User: The target is a U3 small nucleolar RNA-associated protein 6 N-terminal domain-containing protein from flowering plants, and the binder is a nanobody.

Target: MADVVQYRLEKTLIELEDLERKGIFSRAELAEIVKKRRKFEYSLKRPSPLKQDYLTFIDYEKHLHQLRCLRARSIARELKESGTKKRLKKSVSDDAGILRILGIFRLAVMRFKGDIDLWFRYLEFCREHGHGRMKKV

Starting nanobody: QVQLQESGGGLVQAGGSLRLSCAVSGITSPIDSVYWYRQAPGKQRELVAIILSNGSTAYADSAKGRFTISRDNTKNTVYLQMDNLKPEDTAVYYCNAFIEMRNYWGQGTQVTVSS

This is the structural model for those sequences.
Amino acid sequence: MADVVQYRLEKTLIELEDLERKGIFSRAELAEIVKKRRKFEYSLKRPSPLKQDYLTFIDYEKHLHQLRCLRARSIARELKESGTKKRLKKSVSDDAGILRILGIFRLAVMRFKGDIDLWFRYLEFCREHGHGRMKKV
Amino acid sequence: QVQLQESGGGLVQAGGSLRLSCAVSGITSPIDSVYWYRQAPGKQRELVAIILSNGSTAYADSAKGRFTISRDNTKNTVYLQMDNLKPEDTAVYYCNAFIEMRNYWGQGTQVTVSS
């Protein structure tokens, strides 16, 4: 029961280590993130997960991504004001939040294939973030 | 039944202050994290401030230095103190809270800042 969920959580380890290295989250905050992600992953493994279980997990990850962005901007401002040349480097964690949300959406639409509202939410998210990613090419 | 009720909005002159409250009722578990959003007419909803369960905070650039988010766990209430208000702060303000792995929204409170 827990093996698949634990495997998914371990795949995010590189992202979490990067966030700690950047000073964006403390070790205690990262432990809480892992704990909450575990609870969400288990809710999706119940025999009859609800559409709301997926949407709530997506909302959690969206808020986490927004918090990451706000803290990263604050650190960048402090580095600039201190007169240091050092900057936060672009790394694997910069895009990980968006990719994770897309992954949860994909699981949701595969579970509820006939749900038009869910497909619309997924496509809108892809348009907002996939369009921007394609423009980077 | 979990309910979030915002209050404290109203009309205020530029330079003034308001304190918004988000009172949470119907819960048996502590409030986890709380987010204040705002939405001005014709604009997209934007994040203003965050407070986590451990009390740490984060602010949007537009709010930093003027707004303070805080929480009172004994009253299950989260506050947004807004100082030095400007006409561009005019919006409907919403609280959003995570409780027991569920996401809840309030109905919003209108803040209007006149010159």

What is the site like?

Reply: It is helical, with the target's F40, Y60, H63, L67 and L70 among charged residues such as K36, D59 and R77. All structures and binding effects here are computed, not measured. Numbering runs sequentially along each chain, without an antibody scheme.

User: The first trial changes the binder's D to N at position 32 in CDR1 and N to Y at position 54 in CDR2. D32 forms a salt bridge with target K36, while N54 grazes target E29. Does this variant bind worse than the start?

Reply: Yes, it is predicted to be worse, so the start remains the reference, the best design so far. Y54 rests against target A28 and E29, but N32 has no steady partner. Losing the salt bridge may be the cost, though the paired edits leave that open.

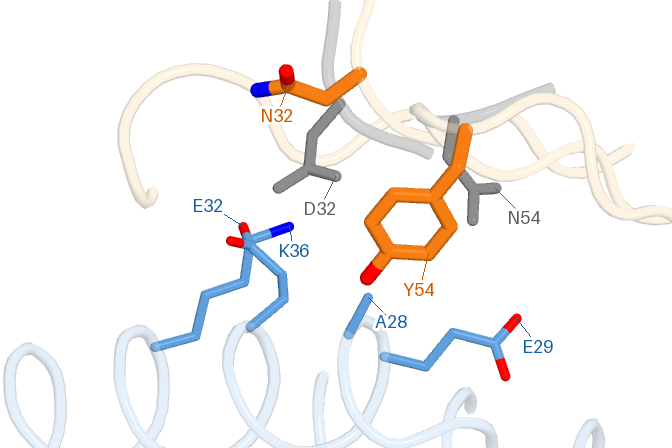
D to N at position 32 and N to Y at position 54, with old side chains gray, new ones orange, and target A28, E29, E32 and K36 blue. Each close-up shows one of several predicted models, with close polar atoms joined by dashes; a bond that most other predictions lack is treated as absent in the text.

User: Y35 in CDR1 lies against target H63. Should Y to I at position 35 be avoided?

Reply: Yes, predicted binding drops sharply. The nanobody has no reliable placement, perhaps because isoleucine lacks tyrosine's reach and flat ring.

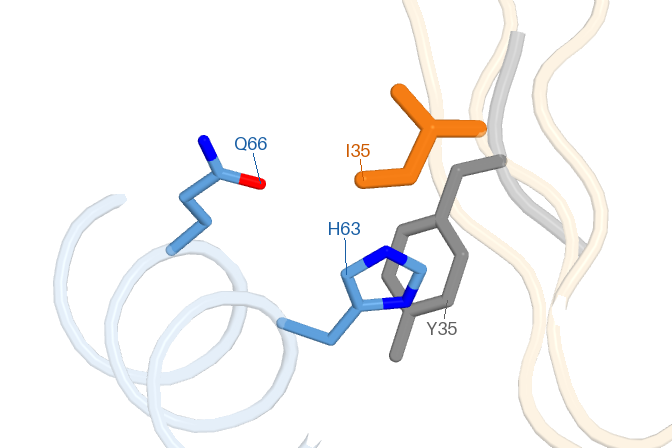
Y to I at position 35, with target H63 and Q66.

User: N103 in CDR3 hydrogen-bonds to target D59. What's the effect of N to V at position 103?

Reply: Positive, by prediction, and this becomes the reference. V103 packs against target D59 and H63. The binder's N96 and Y35 gain hydrogen bonds to that histidine, Y35 through the target's backbone, while Y37 loses its own. Binder F98 trades target D59 and H63 for K36. A compact nonpolar side chain may help this whole patch settle.

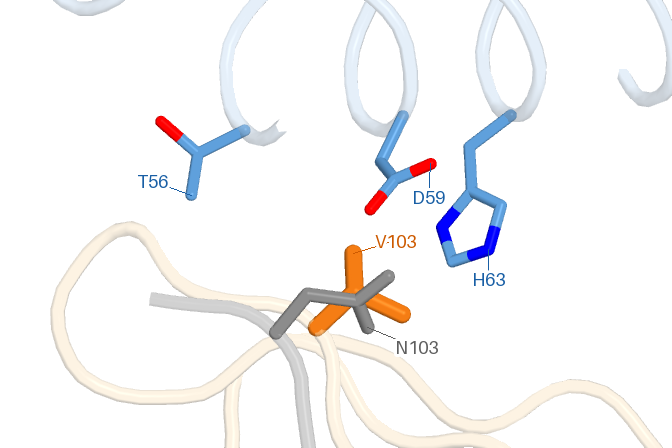
N to V at position 103, with target T56, D59 and H63.

User: Both N96 and V103 in CDR3 now touch target H63. Should I worry about N to H at position 96 with V to N at position 103?

Reply: Yes, binding is predicted to worsen. H96 leans on target H63 without the hydrogen bond, which binder Y37 regains, and N103 bonds to the backbone of target T56. Undoing the valine probably contributes; the new histidine's share is unclear.

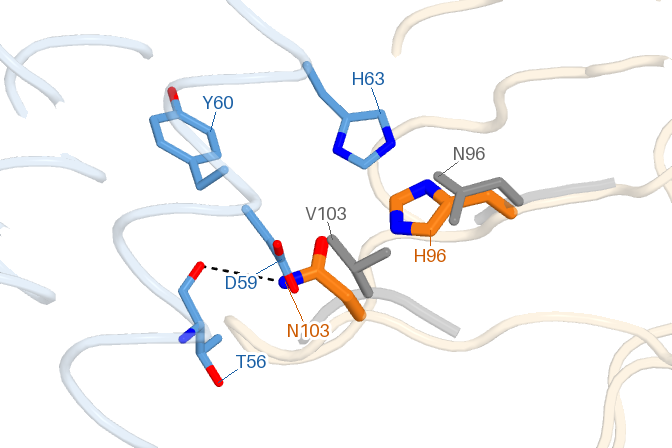
N to H at position 96 and V to N at position 103, with target T56, D59 and H63.

User: L52 in CDR2 touches target L67. Does L to F at position 52 hurt binding?

Reply: Yes, it is predicted to hurt badly, and no dependable complex emerges. The rigid ring may be too bulky where two leucines meet.

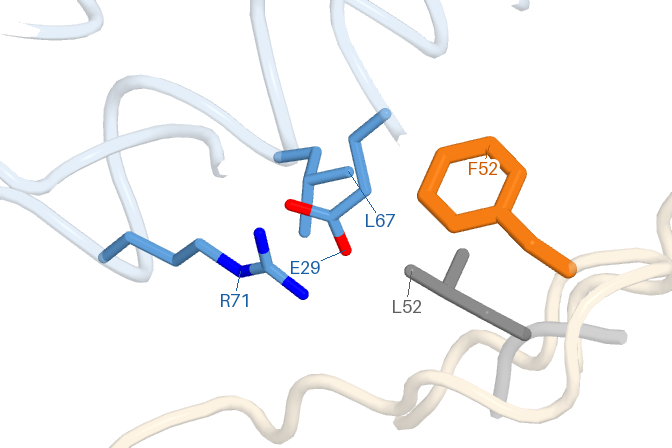
L to F at position 52, with target E29, L67 and R71.

User: Y59 in CDR2 only brushes target L70. Is Y to P at position 59 worse than the reference?

Reply: Yes, modelled binding is worse. Proline brushes the same leucine, but binder S56 loses a hydrogen bond to target R71. Proline's constrained backbone may distort this stretch.

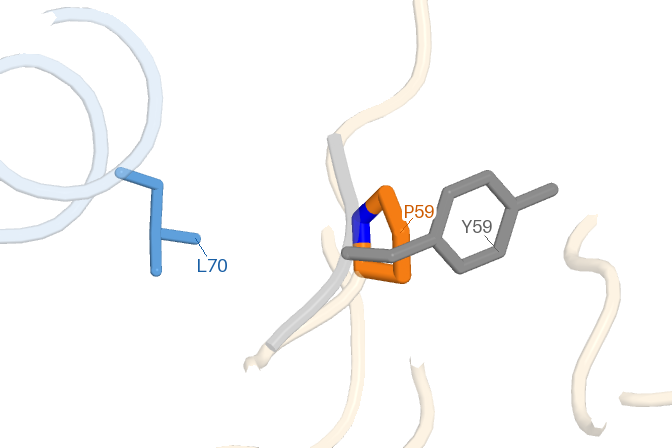
Y to P at position 59, with target L70.

User: Binder Y35 both touches and hydrogen-bonds to target H63, while R102 in CDR3 skims target Q52 and T56. Should Y to G at position 35 with R to P at position 102 be avoided?

Reply: Yes, expected binding falls steeply, with no trustworthy arrangement to inspect. Removing tyrosine fits the earlier loss with isoleucine, although proline could also bend CDR3.

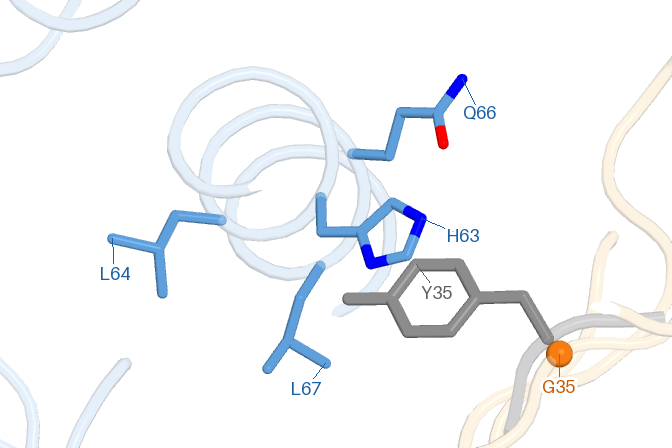
Y to G at position 35, laid onto the earlier design's pose, with target H63, L64, Q66 and L67.

User: I50 in CDR2 spans target L67 and L70. What's the effect of I to L at position 50?

Reply: Strongly negative, in the prediction. L50 reaches only target L67. Binder Y37 regains its bond to target H63, but binder Y35 and S56 lose their hydrogen bonds, and F98 leaves target K36. The two side chains are the same size, so branching probably matters.

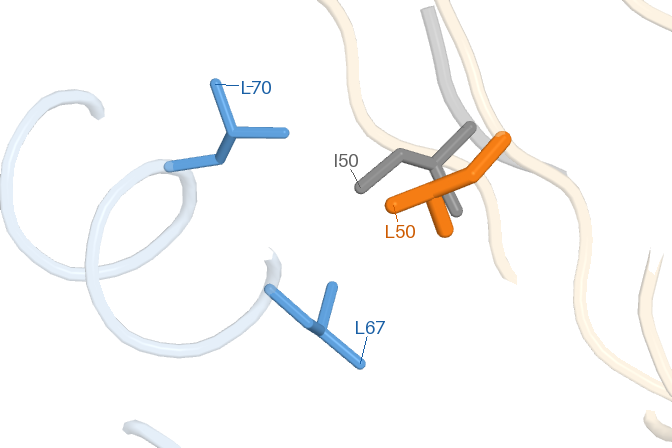
I to L at position 50, with target L67 and L70.

User: Binder N96 hydrogen-bonds to target H63. I'm worried N to D at position 96 might wreck binding. Should I be?

Reply: No, it is predicted to enhance binding, and it joins V103 in the reference. D96 makes only glancing contact with target H63, and a close approach between the like charges of binder D32 and target E32 disappears. That relief may help, but the contacts don't clearly explain the gain.

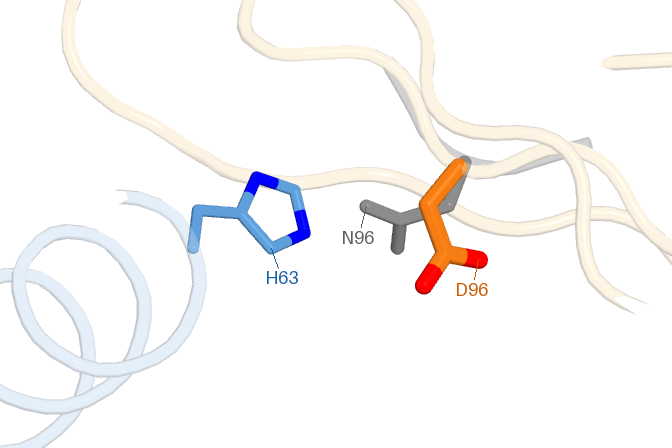
N to D at position 96, with target H63.

User: Binder Y35 keeps its contacts with target H63, and A58 in CDR2 sits against target L70. Does Y to H at position 35 with A to L at position 58 hurt binding?

Reply: Yes, the predicted loss is large, and the complex cannot be modelled reliably. Histidine may be too short to replace tyrosine's hydrogen bond, or leucine may crowd the helix; either could be responsible.

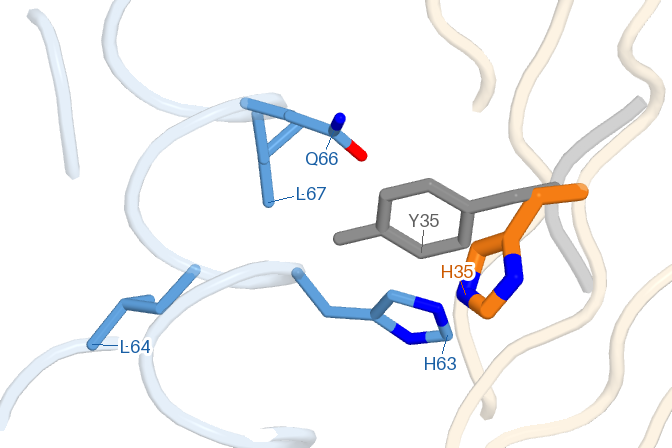
Y to H at position 35, laid onto the earlier design's pose, with target H63, L64, Q66 and L67.

User: Binder D32 still pairs with target K36. Is D to R at position 32 worse than the reference?

Reply: Yes, computed binding is far worse, and the nanobody's placement becomes uncertain. A positive charge facing lysine likely turns attraction into repulsion.

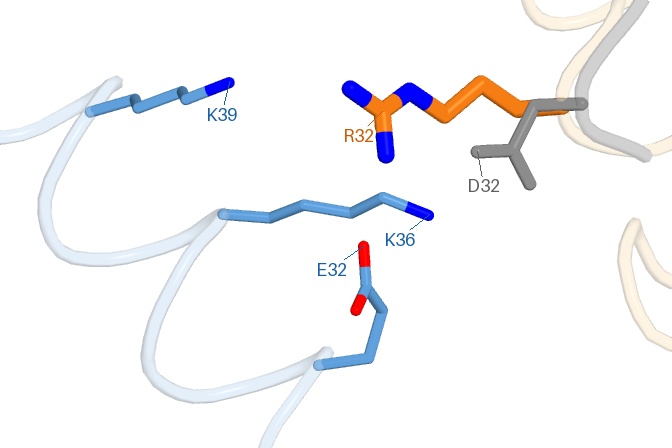
D to R at position 32, laid onto the earlier design's pose, with target E32, K36 and K39.

User: Binder R102 now rests on target T56. Should R to Y at position 102 be avoided?

Reply: Yes, predicted binding drops a long way. Y102 still touches target T56, but binder F98 loses target K36 and F40, and binder V103 loses target H63. Binder D32 also nears target E32 again. The ring may shift CDR3 at its neighbors' expense.

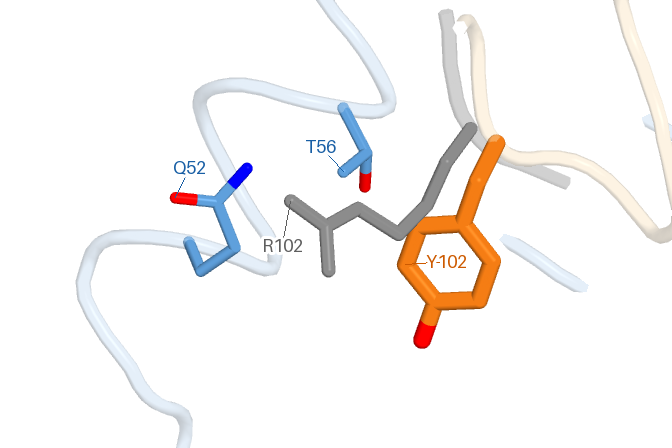
R to Y at position 102, with target Q52 and T56.

User: M101 in CDR3 covers target K36, K39 and F40, while binder V103 meets target D59 and H63. What's the effect of M to L at position 101 with V to Q at position 103?

Reply: Negative, as modelled. L101 no longer reaches target K36, Q103 keeps only target D59, and binder F98 leaves target K36 and F40. Looser CDR3 packing is a plausible cause, though the edits' shares can't be separated.

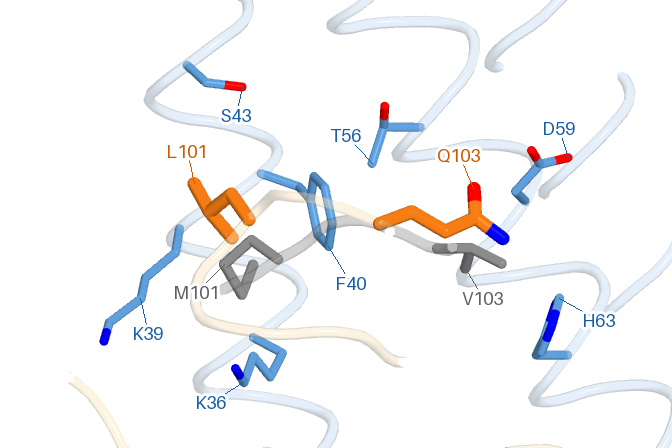
M to L at position 101 and V to Q at position 103, with target K36, K39, F40, D59 and H63.

User: Binder A58 touches target L70, which binder Y59 just grazes. Should I worry about A to V at position 58 with Y to F at position 59?

Reply: No, binding is expected to improve, and both edits enter the reference. V58 contacts target L70 and R71, while F59 only skims target L70 and R77. Binder L47 gains contact with target Q66, and binder N54 hydrogen-bonds to target E29. Valine may fill spare room, but neither edit is tested alone.

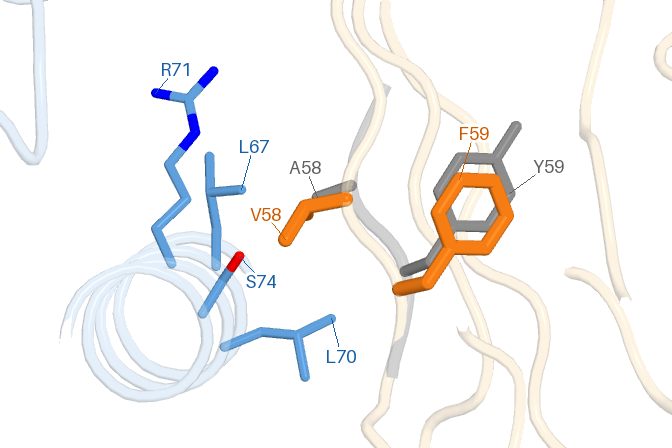
A to V at position 58 and Y to F at position 59, with target L67, L70, R71 and S74.

User: Binder I50 still bridges target L67 and L70. Does I to M at position 50 hurt binding?

Reply: Yes, the prediction is a severe loss, with no convincing docked structure. Together with the leucine result, this suggests that the spot needs isoleucine's branch near the backbone, beyond simply being nonpolar.

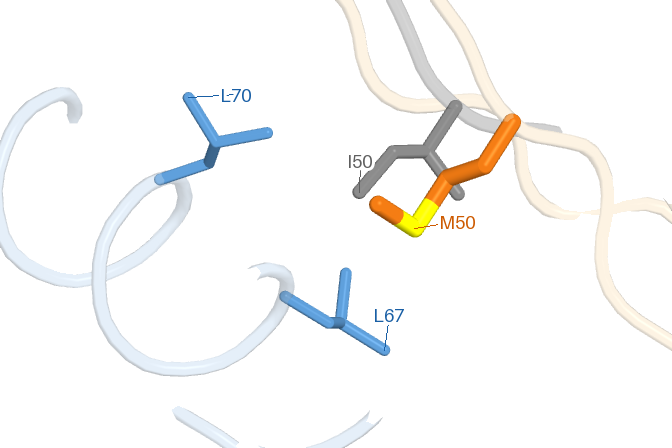
I to M at position 50, with target L67 and L70.

User: F98 in CDR3 nestles among target K36, F40 and Y60. Is F to Y at position 98 worse than the reference?

Reply: Yes, it is predicted to bind worse. Y98 lies against target Y60 and H63, hydrogen-bonding to that histidine and to the backbone of target D59 and Y60, while binder V103 loses target H63. The hydroxyl may draw the ring away from target F40, at a cost the new bonds don't repay.

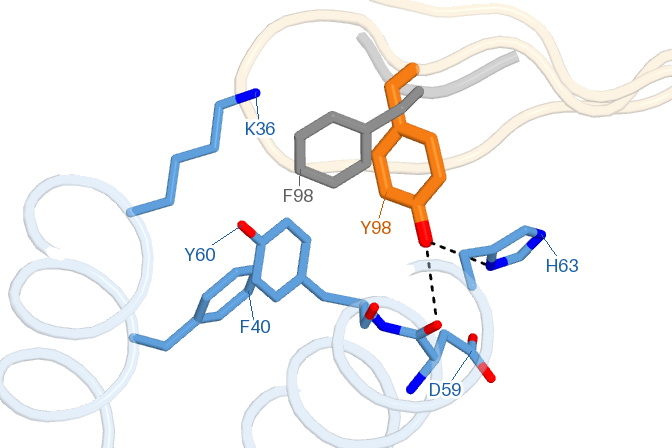
F to Y at position 98, with target K36, F40, D59, Y60 and H63.

User: Which design comes out best overall?

Reply: The one with A to V at position 58, Y to F at position 59, N to D at position 96 and N to V at position 103. It is predicted to bind far better than the start, with a confidently modelled interface.

Final nanobody: QVQLQESGGGLVQAGGSLRLSCAVSGITSPIDSVYWYRQAPGKQRELVAIILSNGSTVFADSAKGRFTISRDNTKNTVYLQMDNLKPEDTAVYYCDAFIEMRVYWGQGTQVTVSS

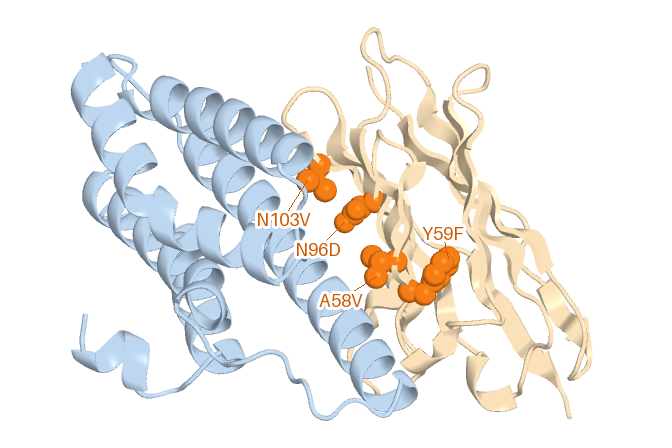
The final complex, with the target pale blue, the binder pale orange, and side chains that differ from the start as orange spheres.

User: What does this target want from a binder?

Reply: The predictions favor closely fitted nonpolar side chains along target L67 and L70, supplied by binder L47, I50, L52 and V58. Around target H63 they favor tyrosine at binder position 35, compact valine at 103, and aspartate at 96, which hydrogen-bonds to the histidine in the final model. Binder F98 and M101 cover target K36 and F40. Binder aspartates supply the salt bridges, D32 with target K36 and D61 with target R73 and R77.

They disfavor replacing binder Y35, reshaping I50, enlarging L52, a positive charge at 32, proline at 59 and tyrosine at 102. As position 98 suggests, extra hydrogen bonds may not make up for disturbed packing.